Mutations in a minibinder against SigH

The target is the ECF RNA polymerase sigma factor SigH from Planctomycetota.

Target sequence: MTESANPQSPNSPRDASESSSDSQKGVLADALDSSDPDTGEACSQESPPVDISDPAIIAQYEPYLRMLARTQMRRAYQAKIGASDMVQQAMLQAVQGLDGFRGATEAEFRAWLRQILARHLCHLDRDLHRDKRDIRREQSMEQKLAQSSMRLEGLLAGRGPTASQQFVLGENVIQVADAINRLPGTQADAVRLHYLDGLKLSEVAEQMGKSTGAVAGLLHRGMKTLRRQLG

Starting binder sequence: SAAAERARRQAYFLLAAARQIVEQGRAAGRYTDRQYRLLRKFLAHIEHLEQEEGVEYSPEEQALIEEVREVIRAGQ

Modelled complex:
């Protein structure tokens, strides 16, 4: 007798599961059906098509997902399960559910991956606190990840040299995420909190246990490094 | 280097994905056509990472890679 719960278990995207069917794209259509499409994917006017015929493409999105996970995970949680481990779990679930992806573009694919990541982040939080049903938390986490992704795109749009940022939009986002991930730890934390989570300097300082002057210095050095690496 | 670190993380993911498929096929007593296609694609990338990106695989990882090759051969 299956327990009647509404867990956003790792099995939901895998349960849309065509692990037994090679012609079905249904597994993550179910995941997409459980949440509204984020219009943020349309912020880029056009997004390049994504080719999911080679499932290894999911691996290329690891730096993007890891940056997003790190933005949402507290350090206490990372003592038990690191952001990389959480991202790997989400990516493995994405592989199992790939035939269910119904979109056509890289922006839609990133949104699909964000939904899967959000479920894993909510499952971690539930496991640590033994919380019950939390569909609202899953939807809220999906929104936070989408906002961070939009802020990432907007951060680069202010520096984009071309009117058509669609040329390398998806790769640009992944490259920027990877560059942020490579910043020294406290610089990376400050950049994620301020630019991707939208916190004011004073709020970042409070969360990091540092002065606002120290945070301003971290942000200055981090952004200088990013401009050098990406410009 | 950053490229080497990325290649290593990609390898860890691809190996974990391949392991899950192998375990699923063993539990079911057979592999679906989709599972064979996934294993072939993952193996190609795993080999590319070794040959072109210099990723080194541990003895445990090498054993999994050989198991994937055996599964693919048996499915041809």
């Amino acid at each position: 007798m299956t327990e009647s719960a509404n867990p956003q278990s790792p099995n939901s995207p895998r349960d849309a599961s065509e692990s037994s069917s090679d012609s079905q794209k249904g597994v993550l259509a179910d995941a997409l059906d459980s949440s509204d499409p984020d219009t943020g994917e349309a912020c880029s006017q056009e997004s390049p098509p994504v080719d999911i015929s080679d499932p290894a493409i999911i691996a290329q999105y690891e730096p993007y997902l890891r940056m997003l996970a790190r933005t949402q995970m507290r350090r206490a949680y990372q003592a038990k399960i690191g952001a990389s481990d959480m991202v790997q779990q989400a990516m493995l679930q994405a592989v199992q559910g790939l035939d269910g992806f119904r979109g056509a573009t890289e922006a839609e694919f990133r949104a699909w991956l964000r939904q899967i990541l959000a479920r894993h982040l909510c499952h971690l939080d539930r496991d640590l606190h033994r919380d019950k049903r939390d569909i609202r938390r899953e939807q809220s986490m999906e929104q936070k990840l989408a906002q961070s992704s939009m802020r990432l795109e907007g951060l680069l749009a202010g520096r984009g040299p071309t009117a058509s940022q669609q040329f390398v939009l998806g790769e640009n986002v992944i490259q920027v995420a990877d560059a942020i991930n490579r910043l020294p730890g406290t610089q990376a934390d400050a950049v994620r909190l301020h630019y991707l989570d939208g916190l004011k300097l004073s709020e970042v300082a409070e969360q990091m246990g540092k002065s606002t002057g120290a945070v301003a210095g971290l942000l200055h050095r981090g952004m200088k490094t990013l401009r050098r690496q990406l410009g | 280097s950053a490229a080497a670190e990325r290649a290593r993380r990609q390898a860890y993911f691809l190996l974990a994905a391949a392991r899950q498929i192998v375990e699923q096929g063993r539990a079911a007593g057979r592999y679906t056509d989709r599972q064979y296609r996934l294993l072939r694609k993952f193996l190609a990338h795993i080999e590319h990472l070794e040959q072109e990106e210099g990723v080194e695989y541990s003895p445990e990882e090498q054993a999994l890679i050989e198991e994937v090759r055996e599964v693919i051969r048996a499915g041809q």

All structures here, and all gains, losses and ties in binding, are computed rather than measured.

Mutant 1. The starting design, the first parent, receives R34M in helix 2. Binder R34 packs against target D99, forms a salt bridge with it, and hydrogen bonds to the backbone of target V95. The mutation is predicted to weaken binding greatly, and R34 stays. The mutant cannot be placed reliably on the target, so its contacts are unknown. Methionine is long but has neither a charge nor a side-chain hydrogen-bond donor, which suggests that arginine's polar tip matters.

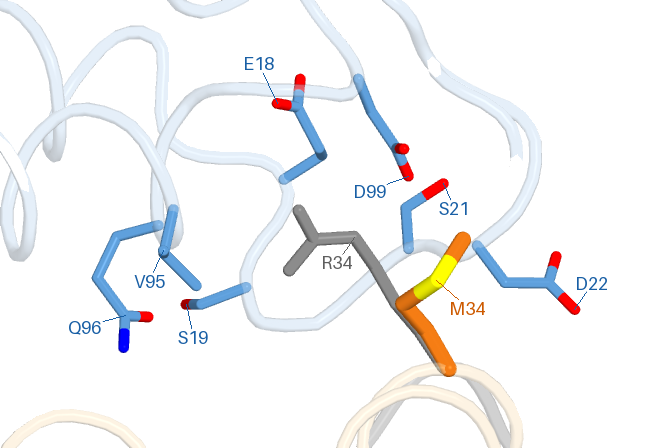
R34M laid onto the parent's pose near target V95, Q96 and D99, with the old side chain gray, the new one orange and target residues blue. The close-ups each come from a single predicted structure, whose polar contacts are dashed; a bond that most other predictions lack is treated as absent in the text.

Mutant 2. H45N changes a helix 2 histidine that hydrogen bonds to target D54 and rests against both D54 and A56. This is predicted to strengthen binding, and the mutant becomes the parent. N45 keeps the hydrogen bond and the A56 contact but no longer packs against D54. The smaller amide may make the same bond with less crowding.

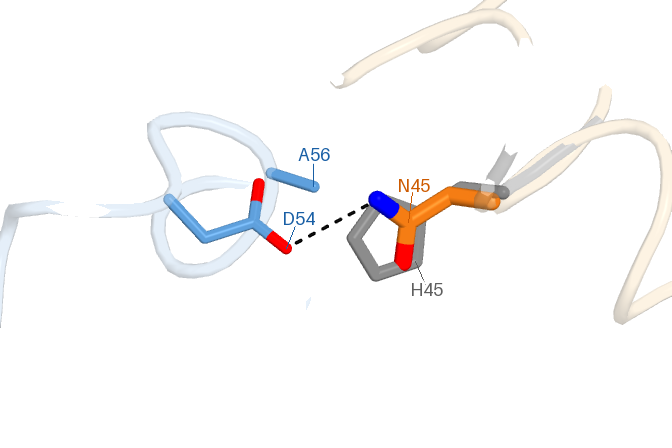
H45N beside target D54 and A56.

Mutant 3. Q24E alters a helix 1 glutamine that only grazes target Q96. It is predicted to diminish binding sharply and is dropped. E24 still grazes Q96, but the binder shifts, and its R9 loses a salt bridge to target D178. The local contact explains little. Possibly the added negative charge, or the loss of the amide donor, is unfavorable at a site rich in acidic residues.

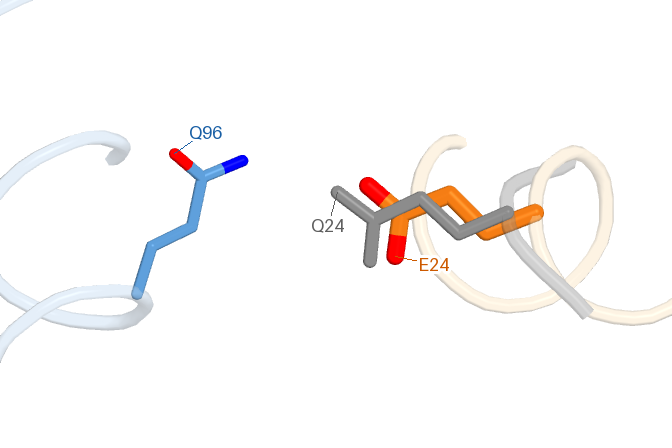
Q24E next to target Q96.

Mutant 4. R34A removes the binder side chain that reaches target D99 and the V95 backbone. The truncation is predicted to weaken binding severely, so the parent stands. A34 makes no lasting contact with the target. Since alanine suits a helix well, the lost interactions are a likelier cause than damage to helix 2.

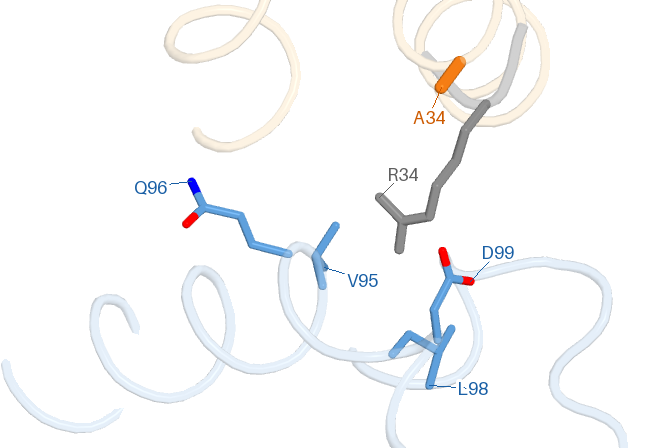
R34A with target V95, Q96, L98 and D99.

Mutant 5. N45Q adds a methylene to the binder amide that hydrogen bonds to target D54 and touches A56. This is predicted to diminish binding greatly, and N45 is retained. Q45 still touches A56, but the hydrogen bond is gone. Reach seems to matter here, with the longer side chain probably carrying the same amide out of position.

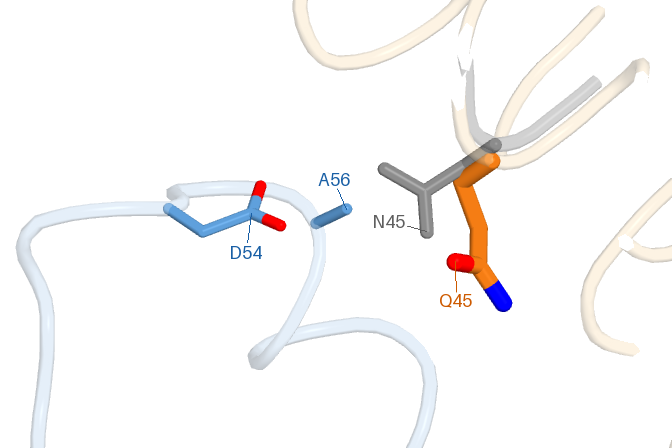
N45Q beside target D54 and A56.

Mutant 6. A2E and N45V enter together. Binder A2, early in helix 1, lies against target R182, while N45 engages target D54 and A56. The pair is predicted to weaken binding drastically and is discarded. No reliable bound arrangement emerges from which to read contacts. Valine's side chain cannot hydrogen bond to D54, a plausible cost, but its effect cannot be separated from that of A2E.

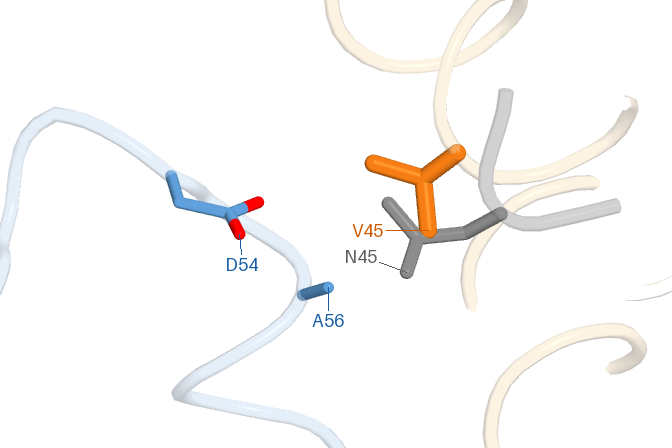
N45V with target D54 and A56.

Mutant 7. A7H is combined with L38V. Binder A7 in helix 1 has no persistent target contact, and L38 in helix 2 sits against target P55 and V95. Together they are predicted to boost binding, and both pass into the new parent. H7 also lacks a steady partner, while V38 keeps only P55. Elsewhere, binder F42 gains contact with target A56, and binder R9 loses its salt bridge to target D178. These contacts neither explain the gain clearly nor show which mutation supplies it.

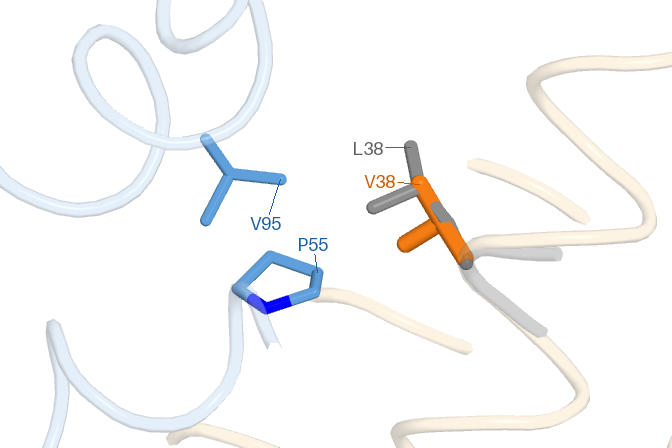
L38V near target P55 and V95.

Mutant 8. F13V and A16N both fall in helix 1. Binder F13 nestles among target I58, A59, M91, L92 and V95, and A16 brushes target Q88 and L92. The combination is predicted to diminish binding, and neither mutation is kept. V13 contacts target A59, E62 and M91, while N16 only skims Q88. Binder L14 picks up target A59, and binder Q20 trades a hydrogen bond to target Q96 for packing against L92. Valine probably covers too little of the hydrophobic patch, though A16N may share the blame.

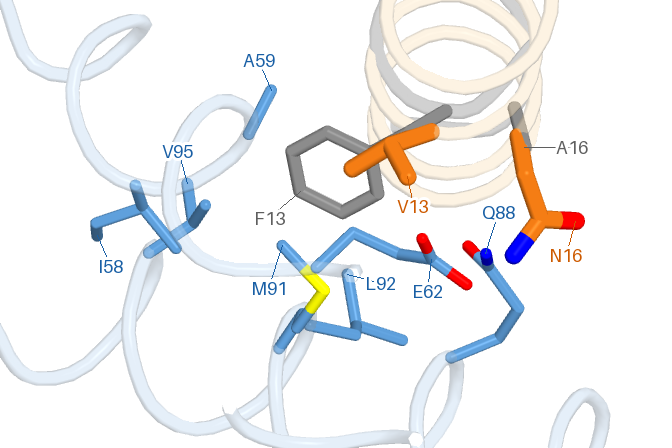
F13V and A16N among target I58, A59, E62, Q88, M91, L92 and V95.

Mutant 9. R34Y puts a tyrosine in place of the arginine that pairs with target D99 and bonds to the V95 backbone. It is predicted to weaken binding greatly, leaving the parent unchanged. Y34 preserves the backbone hydrogen bond but loses D99, while binder R9 regains its salt bridge to target D178. The backbone bond therefore appears insufficient, which points to the charged contact with D99 as arginine's key contribution.

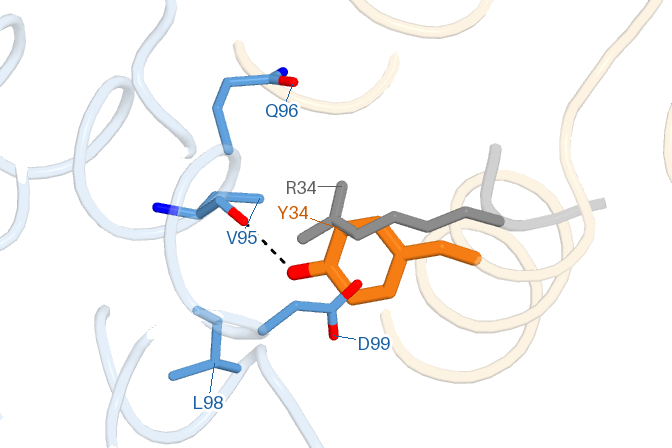
R34Y with target V95, Q96, L98 and D99.

Mutant 10. V38L restores leucine where the parent's valine touches target P55. Predicted binding is about the same, and V38 stays. L38 likewise touches P55, so either aliphatic side chain seems adequate. Because H7 is still present, this suggests that the gain in mutant 7 owes more to A7H, for reasons the contacts do not reveal.

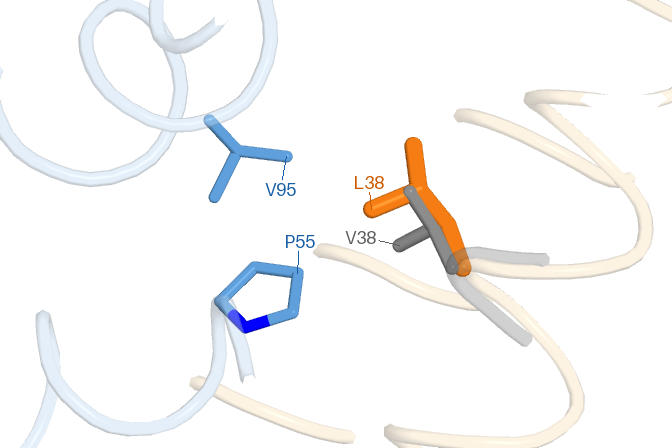
V38L near target P55 and V95.

Mutant 11. A16Y enlarges a helix 1 residue that scarcely reaches target Q88 and L92. The mutation is predicted to strengthen binding and is carried forward. Y16 packs against both residues. Binder Q20 settles against target L92 and gives up its hydrogen bond to target Q96, which now bonds to binder Q24. Binder F13 loses touch with target I58. The ring likely fills space that alanine leaves open, extending the buried surface one helical turn beyond F13.

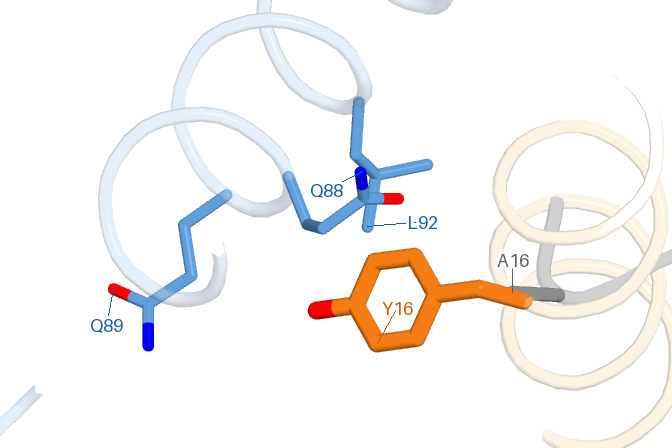
A16Y beside target Q88, Q89 and L92.

Mutant 12. A2P is paired with Y16N. In the parent, A2 touches target R182, and Y16 lies across target Q88 and L92. The two are predicted to diminish binding and are set aside. P2 keeps the R182 contact, but N16 makes only glancing contact with Q88. Binder Q24 loses its hydrogen bond to target Q96, and binder F13 recovers target I58. Loss of the ring's packing is the likely cause, although a cost from proline cannot be excluded.

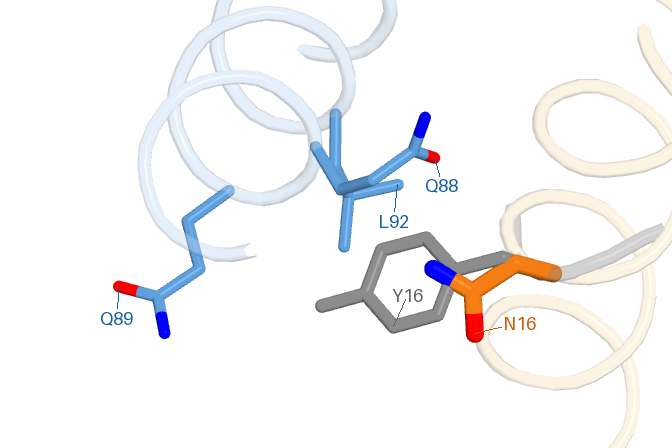
Y16N beside target Q88, Q89 and L92.

Mutant 13. Q10F accompanies R34V. Binder Q10 in helix 1 rests on target A59, and R34 holds target D99 and the V95 backbone. This pair is predicted to weaken binding, and the parent is retained. F10 spans target A56 and A59, whereas V34 hardly reaches Q96 and D99. The hydrogen bond from binder Q24 to target Q96 also disappears. Losing the salt bridge probably drives the decline. The drop is milder than with other R34 replacements, but the parent differs and Q10F is not tested alone, so compensation by F10 is uncertain.

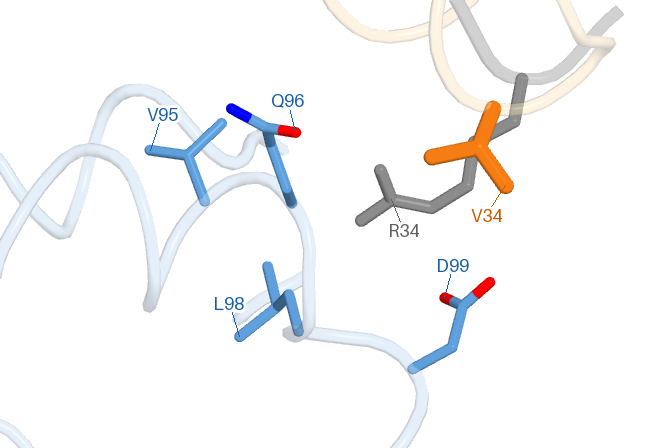
R34V with target V95, Q96, L98 and D99.

Mutant 14. K41R exchanges a helix 2 lysine that lies along target D54 and P55. The swap is predicted to leave binding essentially unchanged, so K41 stays. R41 keeps that packing and adds a salt bridge to D54, and binder R34 gains a hydrogen bond to the backbone of target Q96. The cost of desolvating and ordering the side chains may cancel what these bonds offer.

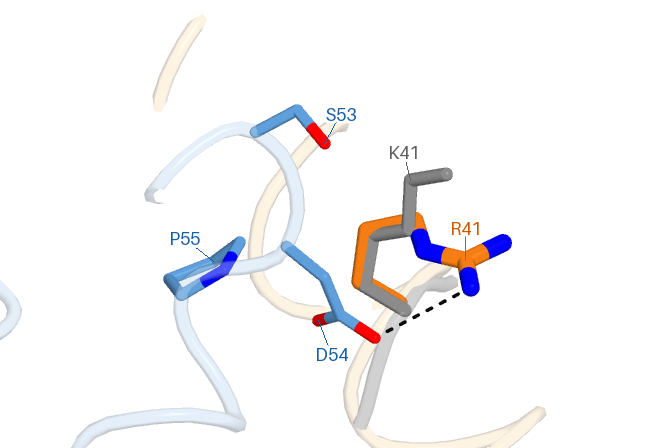
K41R near target S53, D54 and P55.

Mutant 15. A2M lengthens the binder residue that meets target R182. Predicted binding scarcely moves, and A2 is kept. M2 meets the same residue and finds no new partner, so the extra length seems to add little.

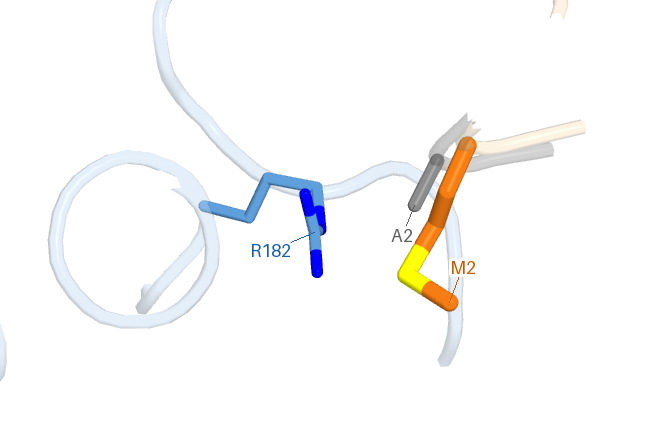
A2M next to target R182.

The best design overall is mutant 11, which carries A7H, A16Y, L38V and H45N. It is predicted to bind far more strongly than the starting design, and its interface is modelled with confidence.

Final binder sequence: SAAAERHRRQAYFLLYAARQIVEQGRAAGRYTDRQYRVLRKFLANIEHLEQEEGVEYSPEEQALIEEVREVIRAGQ

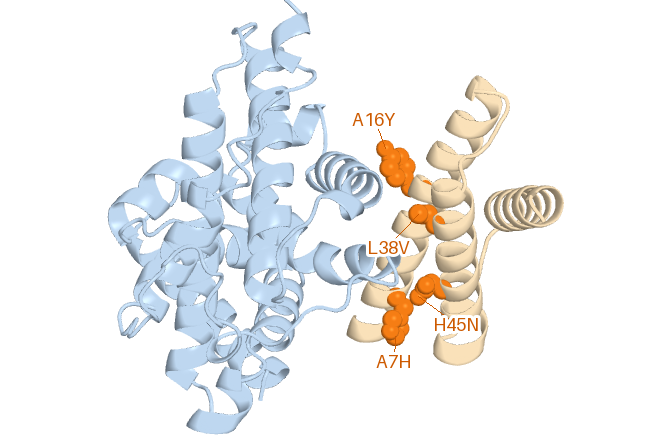
The final complex, with the target pale blue, the binder pale orange and side chains that differ from the start as orange spheres.

The predictions favor a binder with an aromatic center and well-placed polar contacts around it. On helix 1, F13 covers target A59, Q88, M91, L92 and V95, and Y16 extends that packing over Q88 and L92. On helix 2, the preferred residues are arginine at 34, to pair with target D99 and bond to the V95 backbone, and asparagine at 45, a short donor for target D54. Glutamine is favored over glutamate at binder position 24, near target Q96. Histidine at 7 appears helpful despite having no steady contact.

Binder F42 packs against target P55, A56 and V95, while binder R6 and R9 form salt bridges to target D178 and E62, respectively, though none of these is tested by mutation. There is latitude for valine or leucine at binder position 38, lysine or arginine at 41, and alanine or methionine at 2. The predictions disfavor an uncharged residue at 34, a side chain at 45 that misses the D54 hydrogen bond, and variants that replace the ring at 13 or 16 with a small side chain.